Designing an antibody Fv against a DUF4258 domain-containing protein

How can antibody loops grip a surface that is largely helical and carries both kinds of charge? The site on this DUF4258 domain-containing protein mixes carboxylates, histidines and an arginine with hydrophobic side chains and a short loop. Burying its polar groups costs them their water, so a binder has to offer partners in exchange while also fitting the nonpolar parts.

Target sequence: MPRLTKHSITRLEQRCGVSKKNAPTVAKRAFKRGITHAETHGNLHRFLDTLYLSQKKGTNMRIYGNAVYVFKEDVLITVINIPKNLMEDVKELKKMKGIS

Starting Fv: VH: EVQLVESGGGLVQPGGSLRLSCAASGFISKNDHAHWVRQAPGKGLEWVARIRLRTGSTNYADSVKGRFTISADTSKNTAYLQMNSLRAEDTAVYYCARDNYSKYYDQIAYWGQGTLVTVSS VL: DIQMTQSPSSLSASVGDRVTITCRASQDIFGAVAWYQQKPGKAPKLLIYSAKSLQSGVPSRFSGSGSGTDFTLTISSLQPEDFATYYCQQDWSNKYTFGQGTKVEIK

In silico complex, binder last:
Amino acid sequence: MPRLTKHSITRLEQRCGVSKKNAPTVAKRAFKRGITHAETHGNLHRFLDTLYLSQKKGTNMRIYGNAVYVFKEDVLITVINIPKNLMEDVKELKKMKGIS
Amino acid sequence: EVQLVESGGGLVQPGGSLRLSCAASGFISKNDHAHWVRQAPGKGLEWVARIRLRTGSTNYADSVKGRFTISADTSKNTAYLQMNSLRAEDTAVYYCARDNYSKYYDQIAYWGQGTLVTVSS
Amino acid sequence: DIQMTQSPSSLSASVGDRVTITCRASQDIFGAVAWYQQKPGKAPKLLIYSAKSLQSGVPSRFSGSGSGTDFTLTISSLQPEDFATYYCQQDWSNKYTFGQGTKVEIK
Repeated sequence: MPRLTKHSITRLEQRCGVSKKNAPTVAKRAFKRGITHAETHGNLHRFLDTLYLSQKKGTNMRIYGNAVYVFKEDVLITVINIPKNLMEDVKELKKMKGIS
Repeated sequence: EVQLVESGGGLVQPGGSLRLSCAASGFISKNDHAHWVRQAPGKGLEWVARIRLRTGSTNYADSVKGRFTISADTSKNTAYLQMNSLRAEDTAVYYCARDNYSKYYDQIAYWGQGTLVTVSS
Repeated sequence: DIQMTQSPSSLSASVGDRVTITCRASQDIFGAVAWYQQKPGKAPKLLIYSAKSLQSGVPSRFSGSGSGTDFTLTISSLQPEDFATYYCQQDWSNKYTFGQGTKVEIK
């Protein structure tokens, strides 16, 4: 059950349009069902590598919806928009892994 | 060892059409992309088109969009470039190219030797 | 579209020289840069991918560096077979672009 910070709740609203009321449910789904860094390929993987290097060590990332959810252990730290040029890659990866 | 052989180049009049083929042999991954890259005489390299072999999704350079069509027949390990409404500025050596697919990255590693297309009246 | 600006356009060098070629992207491309060598009448040959990774079978005198928008190909000790034209190329966007090339000539 992921926990949320005040900062990550704000980022979910600003960047993903997720209300404060719905934020815990969305974070839980991202943690459980999101695509991991190791599951990515190509430019999507390069983008996540860059984000990982810019974050504190020990973070793990999930792609869910149109965003990268950045966790440390079970705490959602922040949410980062995926560049639009990568969204076809996200869709293709979901199909390859059987995730709708 | 992946080997790529282009064919179908030649002399054609402006407004004409040509179909280029690129036959691949050796290991082929369904996750590969096929590319066409051209080089006008004495000029640099220009990427033309890509097709994702898994999905059939295509992308084109603006200079050829609407006139050229990339396609593939994976059962024959062959990619194609249909070139319509040819112009003098399309004169070039056309290379086909393929990715070297790996776990996390791909990169254009395999190239044919090219086929010359000359568009002249 | 992402422009790739190579510098210099040409250079003259001697065997044994250290050669540096630079490429600047018009935006951040997250290391999605490849470097190619091309000799007259031949297809391009991949040297470096993902900015810094050496392609299999390429001599270790070739190296790539850079991040963000600025990337460099280095040949640590130029050999006779290295006289060629070099291209950078971005594959970040769905419309790939090449730099204009750098011709490395014998001094």

All structures and outcomes here are computed, and no affinity measurement backs any of them. Binder residues carry H: for the heavy chain or L: for the light chain, and are numbered sequentially along each chain rather than by an antibody scheme. Residues without a prefix belong to the target, so H41 is a target histidine.

In the starting model, CDR-H2 faces the helix bearing E88, D89 and E92. CDR-H3 runs past the H41–G42 loop to H45, R46 and D49, and the light chain covers N43, R46, F47, T50 and the stretch from P83 to L86. Each mutant is made from, and compared with, the best design so far, called the reference.

1. The mutant combining H:D106→H in CDR-H3 with L:A32→D in CDR-L1 ranks far lower than the starting design. Originally H:D106 only grazes H41 and R46, while the L:A32 methyl rests against R46. The mutant has no reliable placement on the target, so its contacts cannot be read. An aspartate beside an arginine looks attractive, but may be crowded or poorly solvated in a space that holds a methyl. Either replacement could be responsible, and neither is kept.

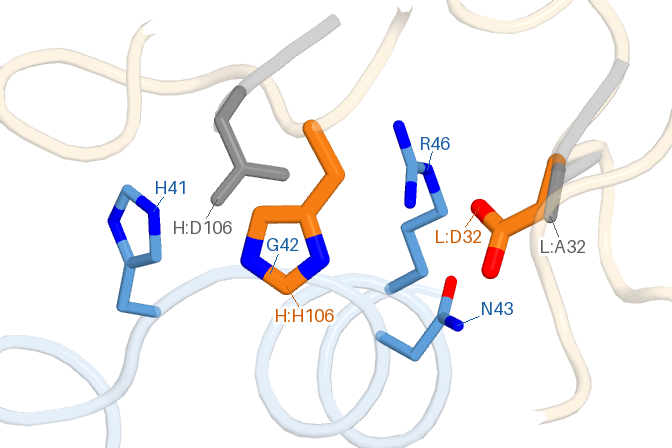
H:D106→H and L:A32→D laid onto the earlier pose near H41, G42, N43 and R46, with old side chains gray, new ones orange and target residues blue. Dashes in these pictures mark polar contacts in a single prediction; a bond that most other predictions lack is treated as absent in the text.

2. Together, H:R52→N and H:S57→W in CDR-H2 and H:Y104→P in CDR-H3 are strongly disfavored by the calculation. In the reference, H:R52 forms salt bridges with D89 and E92, and H:S57 hydrogen-bonds to E88. H:Y104 lies against A38 and H45, its backbone bonded to that of G42. Again no trustworthy complex emerges. Asparagine removes a charge, tryptophan adds much bulk, and proline restricts the backbone and lacks an amide hydrogen, so there are several plausible causes.

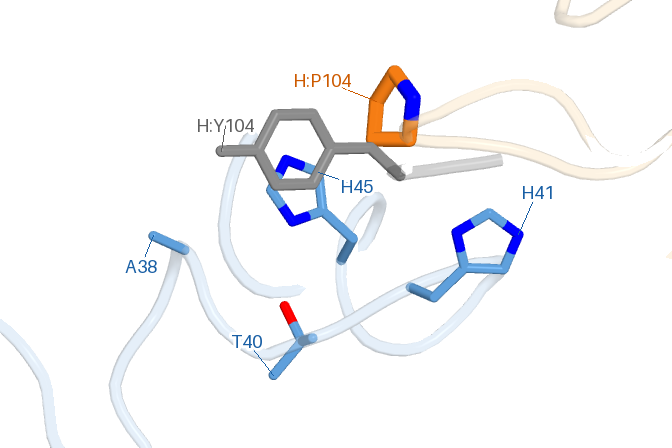
H:Y104→P, shown with target residues A38, T40, H41 and H45.

3. H:S57→L alone leaves the ranking essentially unchanged. The serine's hydrogen bond to E88 gives way to leucine packing against the same residue. Glutamate has methylene groups as well as a carboxylate, and the two ways of meeting it appear to be worth about the same. The starting design remains the reference.

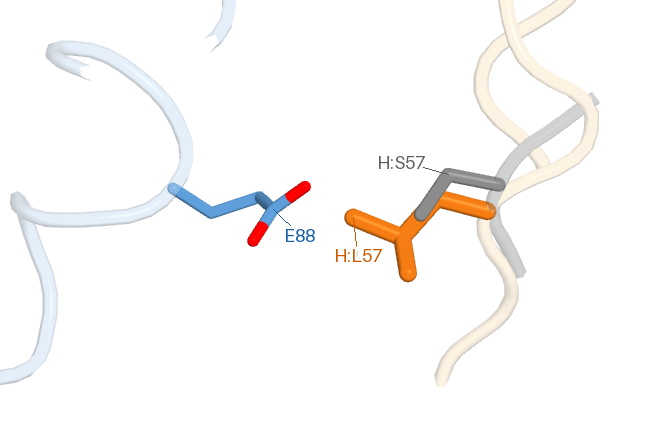
H:S57→L beside target residue E88.

4. Pairing H:S57→L with H:D106→Y gives a mutant that ranks higher. Leucine again lies against E88, and the tyrosine brushes H41, G42 and R46, little more than the aspartate did. Elsewhere H:Y101 gains a hydrogen bond to H41 as the backbones of H:S102 and H:K103 lose theirs, and H:R54 trades contact with M96 for a salt bridge to E92. Since the leucine alone is neutral, the tyrosine probably makes the difference, perhaps by resettling CDR-H3. Both replacements enter the reference.

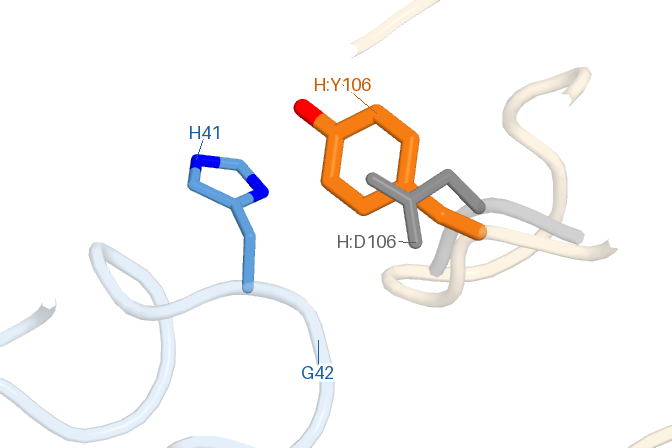
H:D106→Y near target residues H41 and G42.

5. With H:Y104→I, the Fv is much less likely to bind, by the model. Isoleucine keeps the backbone bond to G42 and the contact with H45, but no longer reaches A38. Farther off, H:R52 loses its salt bridge to D89, and gains such as a hydrogen bond from H:T55 to E92 do not compensate. A short, β-branched side chain seems ill suited to a position that otherwise spans H45 and A38. The tyrosine stays.

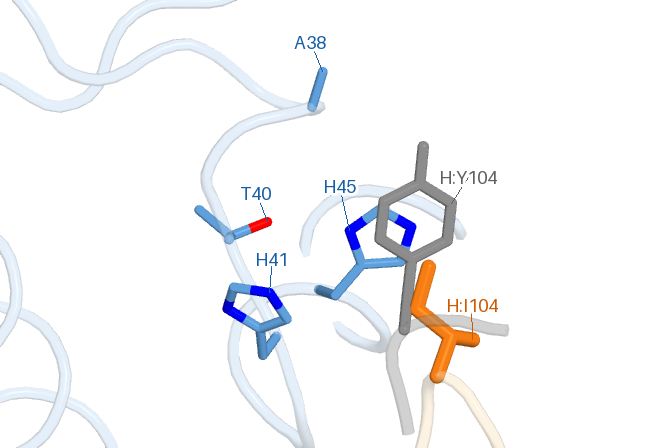
H:Y104→I, with A38, T40, H41 and H45 of the target.

6. The calculation favors H:S102→Y, in CDR-H3. Neither the serine nor the tyrosine makes lasting contact with the target, and the only gain at the interface is that H:Y106 now settles against G42. The ring may help shape the loop, although the contacts do not establish this. This mutant becomes the reference.

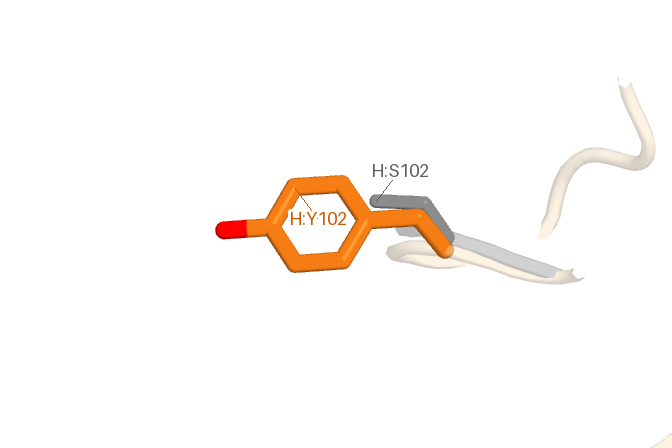
H:S102→Y, with no target residue close enough to be drawn.

7. H:R52→Q and H:T55→D in CDR-H2, together with L:G31→N in CDR-L1, rank far lower. The Fv adopts a different pose. Where arginine paired with D89 and E92, glutamine only skims D49, and the aspartate loses the contact that threonine made with E92. L:G31 was marginally in touch with R46, whereas the asparagine lies loosely by D89. Removing a positive charge and adding a negative one opposite an acidic helix is a likely cause, but the replacements are not separated. All are discarded.

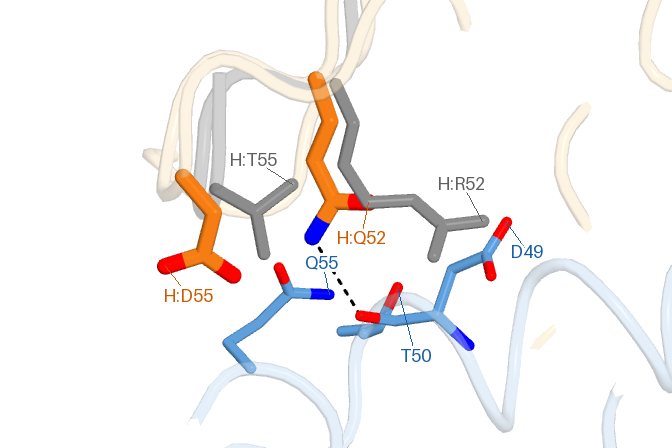
H:R52→Q and H:T55→D, with the old binder laid onto the new pose near D49, T50 and Q55.

8. H:Y101→M, in CDR-H3, is disfavored by the calculation. Tyrosine both lies against H41 and hydrogen-bonds to it, while methionine preserves only the packing. H:Y106 picks up contact and a hydrogen bond with H41, yet the mutant still falls short. The histidine seems better served by a ring with a hydroxyl at position 101, and the reference keeps it.

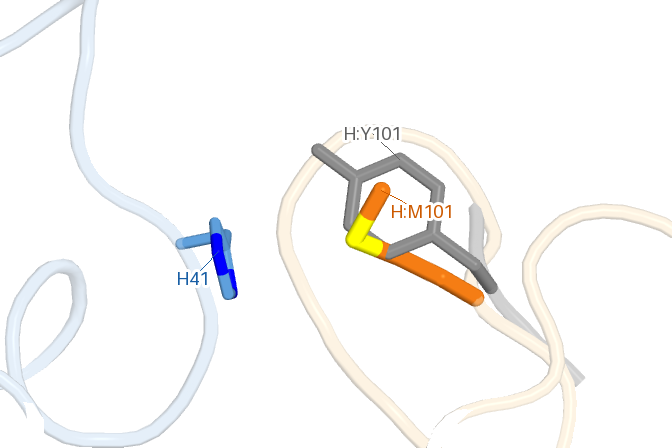
H:Y101→M next to target residue H41.

9. By the model, L:F30→L in CDR-L1 makes binding less likely. Phenylalanine covers F47 and T50; leucine holds on to F47 but touches R46 instead of T50. L:W92 also loses P83, and the salt bridges from H:R52 to D89 and from H:R54 to E92 disappear, despite new heavy-chain contacts with E92, K95 and M96. The broad ring may seat the whole Fv in a way that a smaller hydrophobic group cannot. Phenylalanine is retained.

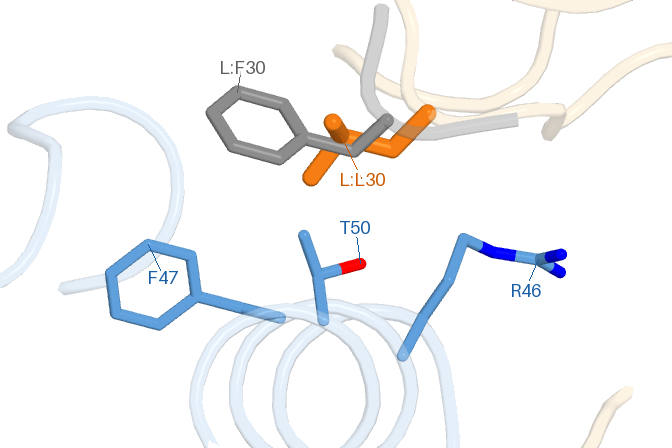
L:F30→L, shown with target residues R46, F47 and T50.

10. The combination of H:Y104→K, L:I29→T and L:K95→P ranks higher. Lysine preserves the tyrosine's contact with H45 and backbone bond to G42, and hydrogen-bonds to the backbone of A38, a residue the ring simply rested against. Unlike isoleucine, it has a long, unbranched chain with a donor at the tip, which suggests that reach matters more here than aromaticity. The light-chain positions, in CDR-L1 and CDR-L3, make no steady target contact before or after. Even so, the L:G31 backbone now bonds to R46, L:W92 meets R46, and H:T55 bonds to E92. No replacement can be credited alone, and all three pass into the reference.

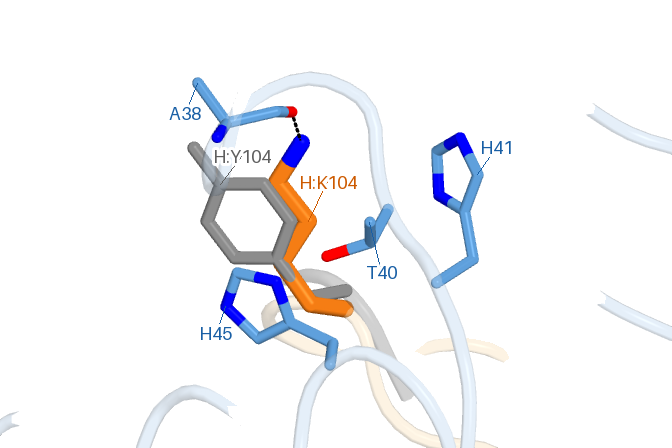
H:Y104→K among target residues A38, T40, H41 and H45.

11. H:Y101→F with L:W92→L is strongly disfavored by the calculation. In CDR-L3, tryptophan spreads over N43, R46, F47, P83, N85 and L86, with backbone hydrogen bonds to N43 and N85. Leucine keeps only the packing against N85 and L86. The phenylalanine lacks the tyrosine's hydroxyl, though it still lies against H41, makes a backbone hydrogen bond with it and reaches M96. The H:R52–D89 and H:R54–E92 salt bridges are also lost. Removing the indole looks like the larger cost, but it is not tested alone. The reference stands.

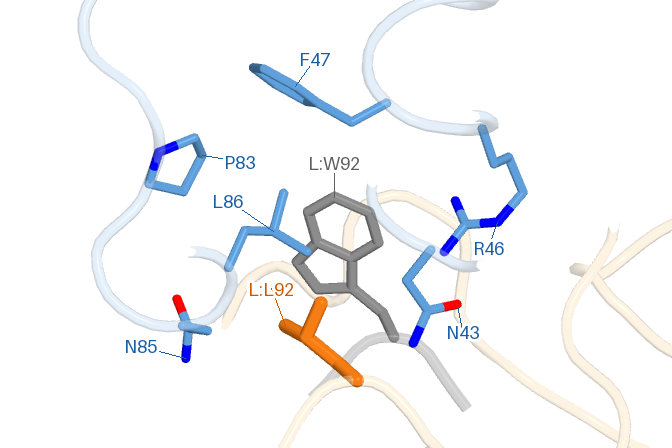
L:W92→L, with target residues N43, R46, F47, P83, N85 and L86.

12. A mutant carrying H:L57→S, H:Y105→K and L:F30→L ranks lower. Serine restores the hydrogen bond to E88, and leucine again touches F47 without T50. In CDR-H3, H:Y105 lay along H45 and R46 and hydrogen-bonded to D49. Lysine might be expected to pair with D49, but it merely grazes the like-charged R46. Because L:F30→L is already unfavorable alone, the drop cannot be assigned to the lysine. None of these is carried forward.

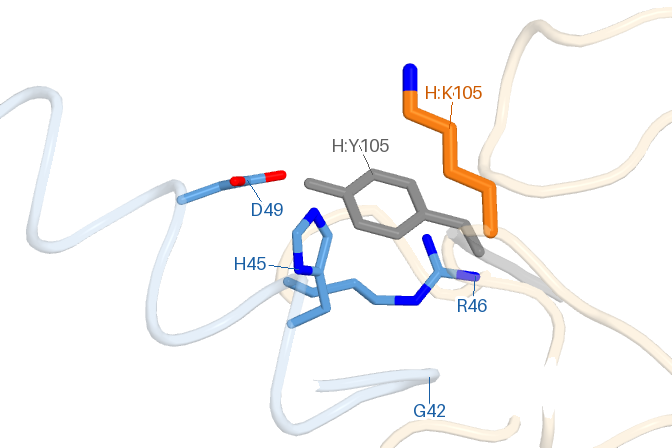
H:Y105→K near target residues G42, H45, R46 and D49.

13. L:V33→L, in CDR-L1, is neither favored nor disfavored by the calculation. Neither side chain engages the target, and the extra carbon appears to be tolerated without benefit. Valine stays.

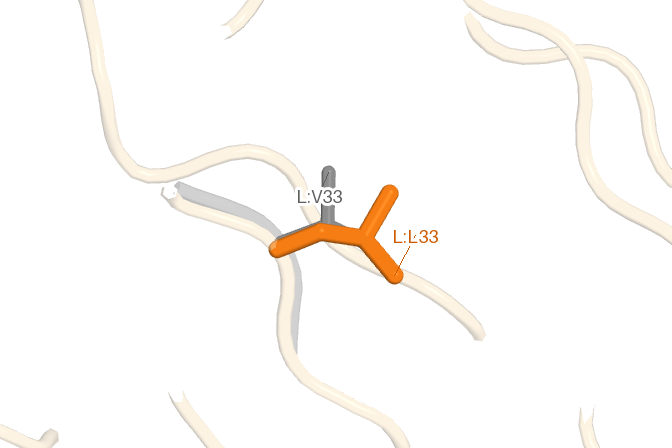
L:V33→L, with no target residue near enough to appear.

14. With H:L57→I and H:N59→F in CDR-H2 and H:Y105→G in CDR-H3, the model finds binding far less likely. Isoleucine meets E88 as leucine did, and phenylalanine, like the asparagine, hardly reaches it. Glycine gives up the tyrosine's hold on H45, R46 and D49, leaving only faint contact with G42 and R46. The pose shifts: H:R50 finds E88 and H:Y101 finds D89, while contacts from CDR-H2 to E92 and M96 are lost. The missing ring is the likeliest explanation, though not an isolated one, and the reference is unchanged.

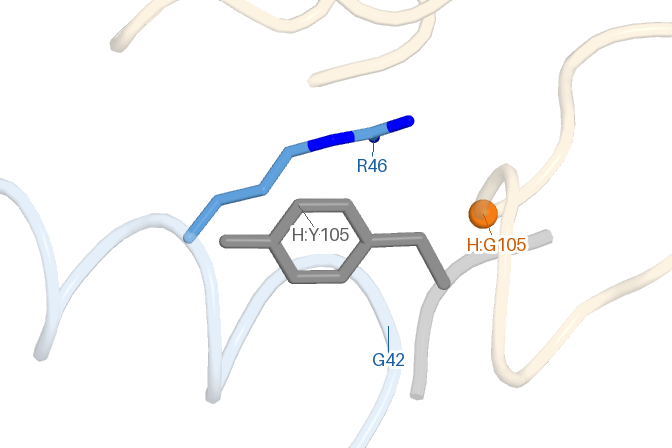
H:Y105→G, with the old binder laid onto the new pose near G42 and R46.

15. H:Q107→F, in CDR-H3, ranks about level with the reference. The position has no steady target contact with either side chain, and L:W92 loses its contact with R46 at no evident cost. The replacement is not kept.

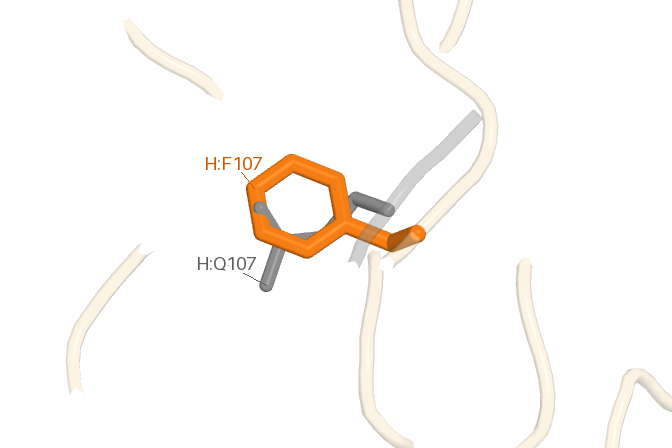
H:Q107→F, with no target residue close enough to show.

The best design overall is mutant 10, which carries H:S57→L, H:S102→Y, H:Y104→K, H:D106→Y, L:I29→T and L:K95→P. It ranks far higher than the starting Fv, and its interface is predicted with confidence.

Final Fv: VH: EVQLVESGGGLVQPGGSLRLSCAASGFISKNDHAHWVRQAPGKGLEWVARIRLRTGLTNYADSVKGRFTISADTSKNTAYLQMNSLRAEDTAVYYCARDNYYKKYYQIAYWGQGTLVTVSS VL: DIQMTQSPSSLSASVGDRVTITCRASQDTFGAVAWYQQKPGKAPKLLIYSAKSLQSGVPSRFSGSGSGTDFTLTISSLQPEDFATYYCQQDWSNPYTFGQGTKVEIK

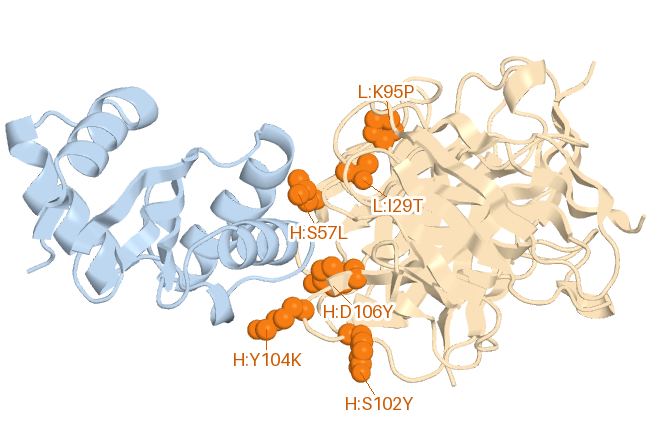
The whole final complex, with the target pale blue, the binder pale orange and side chains that differ from the start as orange spheres.

What does this target want from a binder? Opposite the acidic helix, the predictions favor positive charge, with H:R52 meeting D89 and E92 and H:R54 meeting E92, supported by the hydroxyl of H:T55. E88 accepts either serine or leucine at H:57. In CDR-H3 they favor tyrosine at H:101 for H41, tyrosine at H:105 for H45, R46 and D49, and a long side chain at H:104, lysine or tyrosine, that reaches A38 while the backbone bonds to G42. Tyrosines at H:102 and H:106 are also favored, possibly for their effect on the loop. On the light chain, the preferred designs cover the patch around F47 with large aromatics, L:F30 and L:W92, and offer R46 hydrogen bonds from L:S50 and the L:G31 backbone.

The calculations argue against isoleucine at H:104, methionine at H:101 and leucine at L:30, each of which is disfavored alone. With less certainty, because the evidence comes from combined replacements, they also argue against removing the charge of H:R52, placing aspartate at H:55 or L:32, and giving up the rings of H:Y105 or L:W92.